# An antibody Fv against the thioesterase THEM4

The starting design is an antibody Fv that sits across a loop, a helix and a strand of acyl-coenzyme A thioesterase THEM4 from Paenibacillaceae. Nothing here rests on measurement; all structures and effects are predicted.

Target: MDTANGRSRMEHLSEIARNTFWGYVGCELEFMDEKKVIVTLDVREHHLNLIGILHGGVHTTLLDSAMGIIAMAARPGEDVVTSSMNVHFTSPVRIGKVTVIAEILHTSGKTITTQGTLRSADDTLCALATASFRIIEKKA

Starting design: VH: QVQLQESGPGLVKPSETLSLTCTVSGFPVSLSSWHWVRQAPGKGLEWLGVINQEGGTAYNTPFTSRLTISVDTSKNQFSLKLSSVTAADTAVYYCARSHSSALTHWGQGTLVTVSS VL: EIVLTQSPDFQSVTPKEKVTITCRASQSVKDYLHWYQQKPDQSPKLLIKWANSLQSGIPSRFSGSGSGTDFTLTINSLEAEDAATYYCQQGKDDPYTFGQGTKLEIK

Here is the predicted structure of the unmutated complex.
């Protein structure tokens, strides 16, 4: 937990994640509770592919991260790893802010199934994903 | 958009309790960390404390015995109570929202004068 | 508690010039250092977060650099609207602390 009771779990997670691939991409954790996670990215030129739209890998990073966080929030004290993910790219994304919302669809045994949506600033659905996560024991 | 507005009495008598409310619009108060910061006339910014998403608090050292920060989710508000005030507590009081330790959104500020 | 010391306290500058403001922490704050602008009778406004990340909506003439204990806010080609007081703030440890402020005036 936080060392001074002033930081929440979301804040600790954001701070740790800044020094990982999450931070390199520029992801921001906007909201997190047991039902929903919201992640954003300010899409800039270095996020684009050769044809000038958001790289499919960046969509995938945002969706995997958001869905992974909601899966982890459902099991405090445990880690999760991605087992599988499917992404459907529905509209191109250009420069600007995108928002990913992730939620849990089902939990059974050590498997958590999630969904995520990625929308541009005008609320256009640009990607939809489902993912399965496996619960593993957290290292001490 | 997220907006914050301070409200409360502008004048408080010495030894009484200063009580302020910050009304939050455009975002649920239960889902972020919220701060109070003050600024005495002609002086710099002074951080008072925070209440986080989980209800945890931290207060600046001089205020630990006098300050309470709390949340009212039904009204989408958070509040400050500062007991046993003196003239030294005269200041503009700001409420603010943090994201990853940065204070991203600020209220307009409200002047509170401590005077007989 | 972590003390932040800004330099200079005050600076009178000519438009179009480059302005540099420094912030020194009494111990490492890593990159948990943020910069704010406050105009007279207004609330502070976040300019730079995490030492060098420009906040959305802030003009590109503002930039930040540094890590650990020594940080710099730079205003490239100063404009009249930049006359304000500037504060650094650390968010690494509770209590959060601010520098004493740097007031910029336009000549």
């Amino acid at each position: 937990m936080d060392t001074a009771n002033g930081r929440s779990r979301m804040e600790h997670l954001s701070e740790i994640a800044r020094n990982t691939f999450w931070g390199y991409v520029g992801c921001e954790l906007e909201f997190m509770d047991e039902k929903k996670v919201i992640v954003t990215l300010d899409v800039r030129e270095h996020h684009l592919n050769l044809i000038g739209i958001l790289h499919g890998g960046v969509h995938t990073t945002l969706l995997d991260s958001a869905m992974g966080i909601i899966a982890m929030a459902a099991r405090p004290g445990e880690d999760v790893v991605t087992s599988s993910m499917n992404v459907h790219f529905t509209s191109p994304v250009r420069i600007g802010k995108v928002t990913v919302i992730a939620e849990i669809l089902h939990t059974s045994g050590k498997t958590i199934t999630t969904q995520g949506t990625l929308r541009s600033a005008d609320d256009t659905l640009c990607a939809l994903a489902t993912a399965s996560f496996r619960i593993i024991e957290k290292k001490a | 958009q997220v907006q914050l507005q301070e409200s409360g009495p502008g004048l408080v008598k010495p030894s009484e309790t200063l009580s302020l409310t910050c009304t939050v619009s455009g975002f649920p108060v239960s889902l972020s960390s919220w701060h109070w910061v003050r600024q005495a006339p002609g002086k710099g910014l002074e951080w008072l404390g925070v209440i986080n998403q989980e209800g945890g608090t931290a207060y600046n050292t001089p205020f630990t015995s006098r300050l309470t920060i709390s949340v009212d989710t039904s009204k989408n508000q958070f509040s400050l109570k500062l007991s046993s005030v003196t003239a030294a507590d005269t200041a503009v009081y700001y409420c603010a929202r943090s994201h990853s330790s940065a204070l991203t959104h600020w209220g307009q500020g409200t002047l509170v004068t401590v005077s007989s | 508690e972590i003390v932040l010391t800004q330099s200079p306290d005050f600076q009178s500058v000519t438009p179009k010039e480059k302005v540099t403001i420094t912030c020194r922490a009494s111990q490492s704050v890593k990159d948990y250092l943020h910069w704010y602008q406050q105009k007279p009778d207004q609330s502070p406004k976040l300019l730079i977060k995490w030492a060098n990340s420009l906040q959305s909506g802030i003009p590109s003439r503002f930039s930040g650099s540094g890590s650990g204990t020594d940080f710099t806010l730079t205003i490239n080609s100063l404009e009249a609207e930049d006359a304000a007081t500037y504060y650094c703030q650390q968010g690494k440890d509770d209590p959060y602390t601010f520098g004493q402020g740097t007031k910029l005036e336009i000549k």

Binder residues carry HC or LC for the heavy or light chain, and unprefixed residues belong to the target. Numbering is sequential along each chain.

CDR-H2 lies along the target's loop and the start of its helix, where HC N52 hydrogen-bonds to the R7 backbone and HC E54 forms a salt bridge with R9. The backbones of LC G91 and LC K92 also bond to R7. Along the helix, HC S33 bonds to E11, LC Y32 rests against E15, and LC D31 and LC W50 meet R18. On the strand, HC H99 and LC K49 engage E28, while HC L31 covers F31.

## CDR-H2 and the target's loop

The HC G56S variant is predicted to bind the target worse than the starting design. The glycine has no lasting target contact, and the variant cannot be placed reliably, so contacts do not explain the loss. The binder's loop may need a backbone shape that glycine adopts more easily.

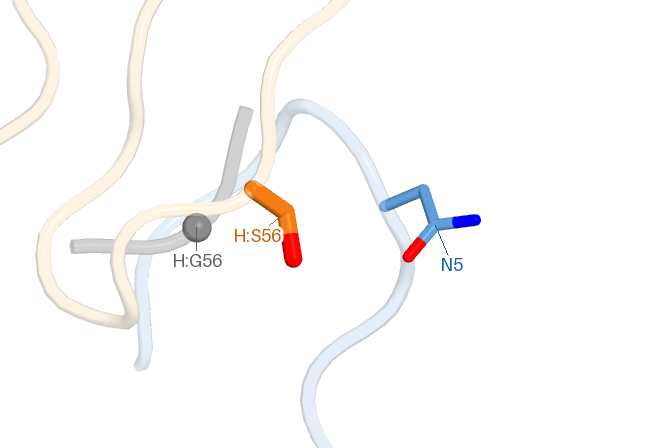
HC G56S near target N5, with the old side chain gray, the new one orange and the target's residues blue. Each close-up shows one of several predicted models, with close polar atoms joined by dashes; the text follows the consensus of the predictions, so the two can differ.

Introduced into the starting design, HC V50I is a large predicted setback for binding. The valine only grazes G6, and with isoleucine the binding geometry becomes uncertain. There may be no room for another carbon so near the target's backbone.

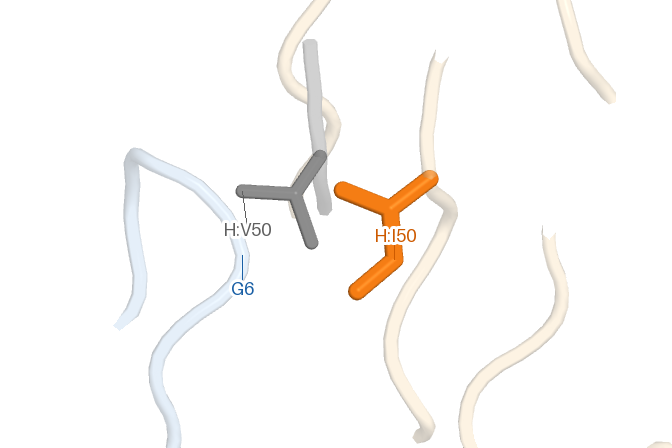
HC V50I with target G6.

If HC E54Y is engineered in, the target is expected to find the binder a far looser partner. The glutamate lies against S8 and R9, bonding to the R9 backbone and pairing with its charge. No dependable arrangement emerges for tyrosine, whose bulky, neutral ring probably cannot fill those roles.

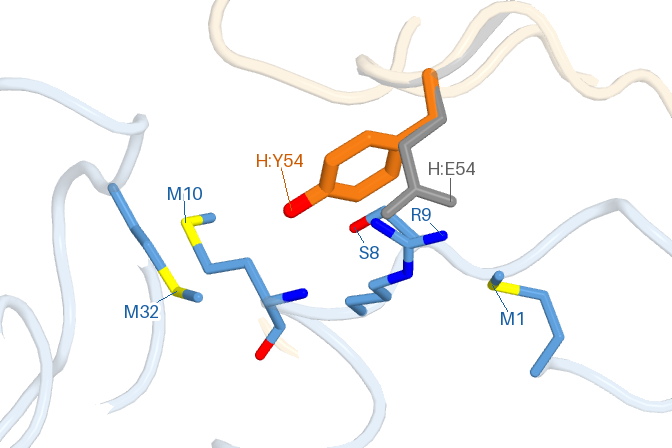
HC E54Y, laid onto the earlier design's pose, with target M1, S8, R9, M10 and M32.

Under HC N52T, the modelled interface becomes much weaker. The asparagine fits against G6, R7 and S8 and bonds to the R7 backbone, whereas the variant's placement is unclear. Shorter, branched threonine plausibly cannot reproduce that fit.

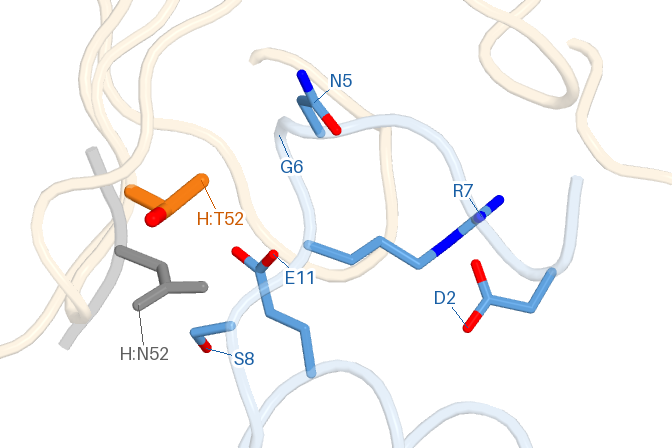
HC N52T with target D2, N5, G6, R7, S8 and E11.

The HC T57V variant is predicted to bind about as well as the starting design. These similarly shaped side chains both brush A4, N5 and G6, suggesting that the hydroxyl contributes little. Threonine stays.

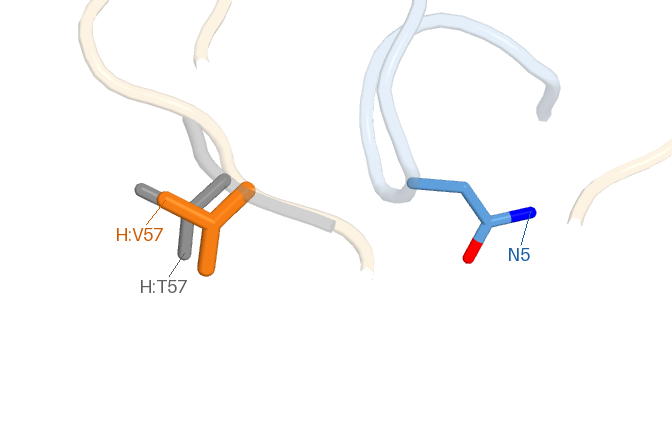
HC T57V with target N5.

## Charged residues of the light chain

LC K49A is a computed setback for binding. It removes a framework lysine's salt bridge with E28 and leaves the binding geometry in doubt. Both charge and most of the side chain disappear, so the loss cannot be assigned to charge alone.

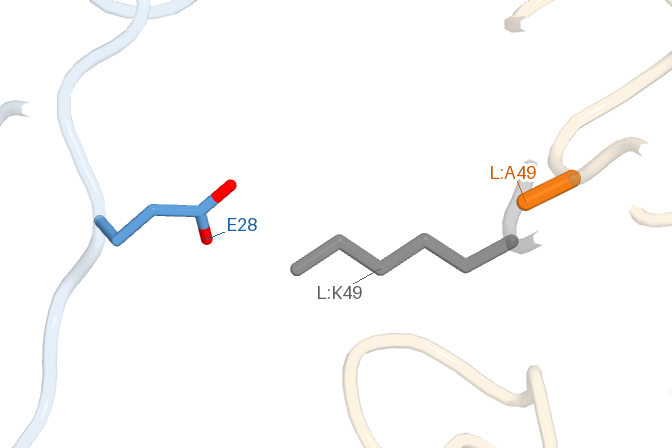
LC K49A with target E28.

With LC D94I, the target is expected to find the binder a much looser partner. This CDR-L3 aspartate only skims A4, G6 and R7, and the variant has no trustworthy placement. Such light contacts hardly explain the size of the effect, although a branched hydrophobe may suit these polar surroundings poorly. The starting design remains the best design so far.

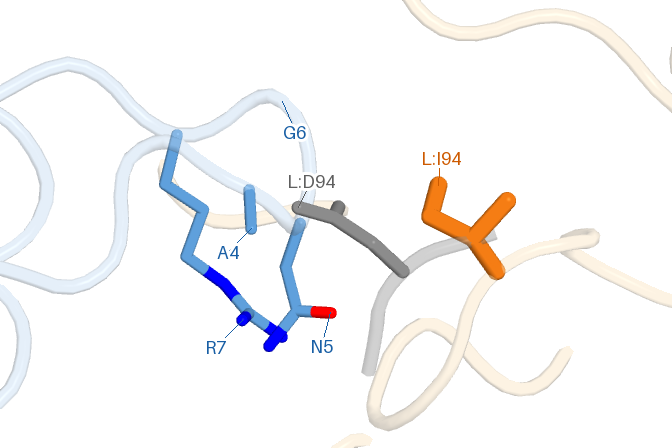
LC D94I with target A4, N5, G6 and R7.

## The heavy chain along the helix

Under HC S100N, the predicted interface becomes stronger. The CDR-H3 serine scarcely reaches S14, while asparagine hydrogen-bonds to it, perhaps because its amide extends farther. This variant becomes the best design so far.

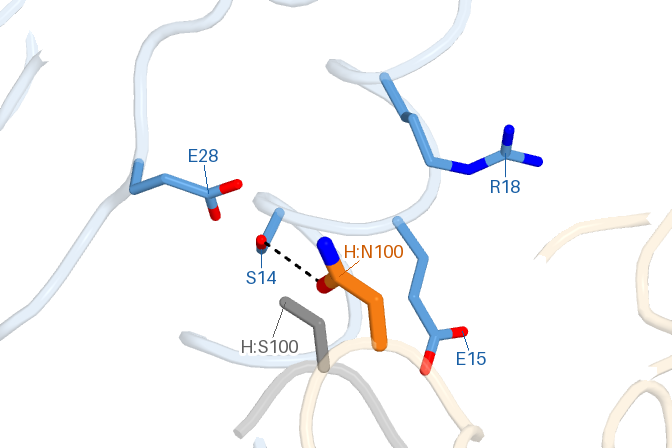
HC S100N with target S14, E15, R18 and E28.

The variant that adds HC Q53D is predicted to bind the target far better. Glutamine makes only glancing contact with S8, M10 and M32. Aspartate settles against S8 and R9, bonds to the R9 backbone and forms a salt bridge with its side chain. A short carboxylate probably suits the start of this helix, where backbone NH groups and a positive charge lie together.

The binder also shifts. HC F27 and HC P28 come to rest on F31, and HC S33 bonds to the G6 backbone. HC N52 loses a bond to that backbone, and both it and HC E54 lose their packing against S8. The gain may therefore reflect the whole rearrangement. HC Q53D is carried forward.

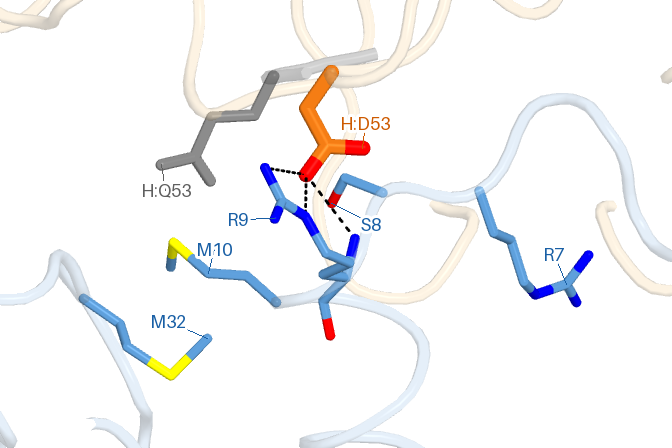
HC Q53D with target R7, S8, R9, M10 and M32.

Introduced next, HC S101L is a predicted improvement for binding. Leucine keeps the serine's backbone hydrogen bond to E11 and adds packing against R7 and E11, probably using the nonpolar stems of these charged residues. Elsewhere, HC L31 gains contact with D33, HC N100 trades a backbone bond to E11 for a bond to E28, and LC D94 loses a bond to the N5 backbone. The substitution joins the best design so far.

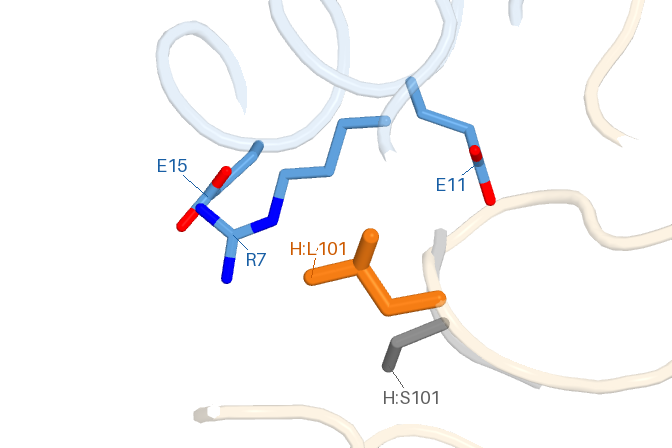
HC S101L with target R7, E11 and E15.

## Around R7 and E28

If LC G91S is engineered into that design, the target is expected to find it an essentially unchanged partner. The glycine by now only grazes R7. Serine bonds to R7 through its backbone, and HC N100 gains a bond to S14, yet these contacts bring no clear benefit. Glycine is retained.

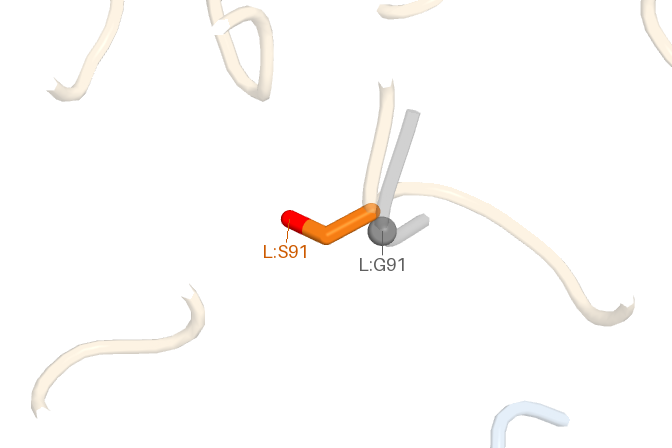
LC G91S, with no target residue close enough to be drawn.

Under the reversion HC N100S, the modelled interface becomes neither clearly stronger nor weaker. The asparagine's bond to E28 gives way to faint contacts with E11, S14 and E28. Its earlier advantage may depend on surroundings that have since changed. Asparagine stays in place.

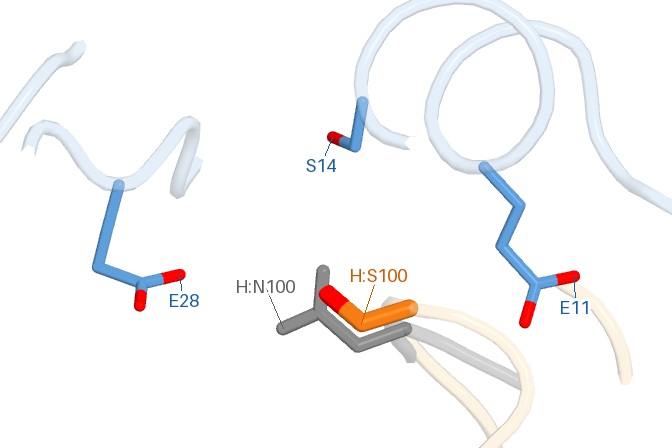
HC N100S with target E11, S14 and E28.

The LC K49N variant is predicted to bind about as well as the best design so far. The E28 salt bridge disappears and asparagine makes no persistent contact, so the bridge seems dispensable here. Alanine's poorer result could reflect either its side chain or the earlier design in which it appears. Lysine is kept.

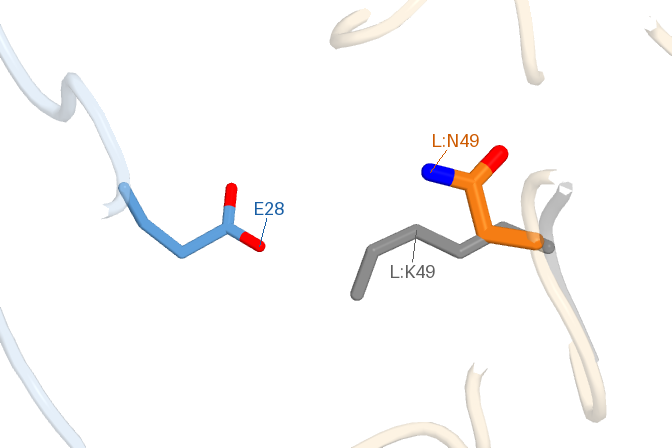
LC K49N with target E28.

HC L101K is a large computed setback for binding. Lysine keeps the packing against R7 and the backbone bond to E11, and adds a salt bridge with E15. However, it loses the packing against E11 and puts a positive charge close to R7. HC N52 and LC K92 lose their bonds to R7, HC N100 exchanges its E28 bond for a backbone bond to E11, and HC F27 gains contact with M10. Repulsion from R7 probably outweighs the gains, and leucine stays.

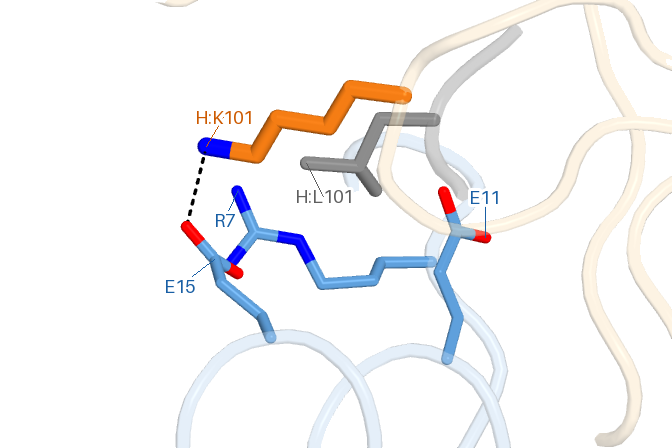
HC L101K with target R7, E11 and E15.

## The whole interface

The best design overall carries HC Q53D, HC S100N and HC S101L. It is predicted to bind far better than the starting design, with a confidently modelled interface.

Final design: VH: QVQLQESGPGLVKPSETLSLTCTVSGFPVSLSSWHWVRQAPGKGLEWLGVINDEGGTAYNTPFTSRLTISVDTSKNQFSLKLSSVTAADTAVYYCARSHNLALTHWGQGTLVTVSS VL: EIVLTQSPDFQSVTPKEKVTITCRASQSVKDYLHWYQQKPDQSPKLLIKWANSLQSGIPSRFSGSGSGTDFTLTINSLEAEDAATYYCQQGKDDPYTFGQGTKLEIK

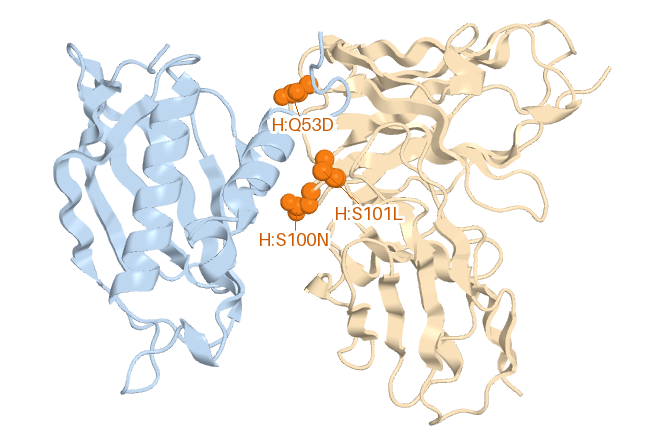
The final complex, with the target pale blue, the binder pale orange and the side chains that differ from the start as orange spheres.

The predictions favor a close fit to the target from G6 to E11. That means a short acidic side chain at HC 53 facing R9, a hydrophobic one at HC 101 against R7 and E11, and asparagine at HC 52 bonding to the loop's backbone. Around this core, HC S33 and HC S98 offer hydroxyls to E11, while nonpolar HC F27, HC P28 and HC L31 cover F31. LC Y32 meets E15, and LC D31 and LC W50 hold R18, although no variant tests these surrounding positions.

Asparagine at HC 100 and lysine at LC 49 appear to matter only in some settings, while HC 57 tolerates valine and LC 91 tolerates serine. The predictions disfavor a positive charge at HC 101 beside R7. Judged in the starting design, they also disfavor added bulk at HC V50 or HC G56, threonine at HC 52, and exchanging the acids HC E54 and LC D94 for bulky, uncharged side chains.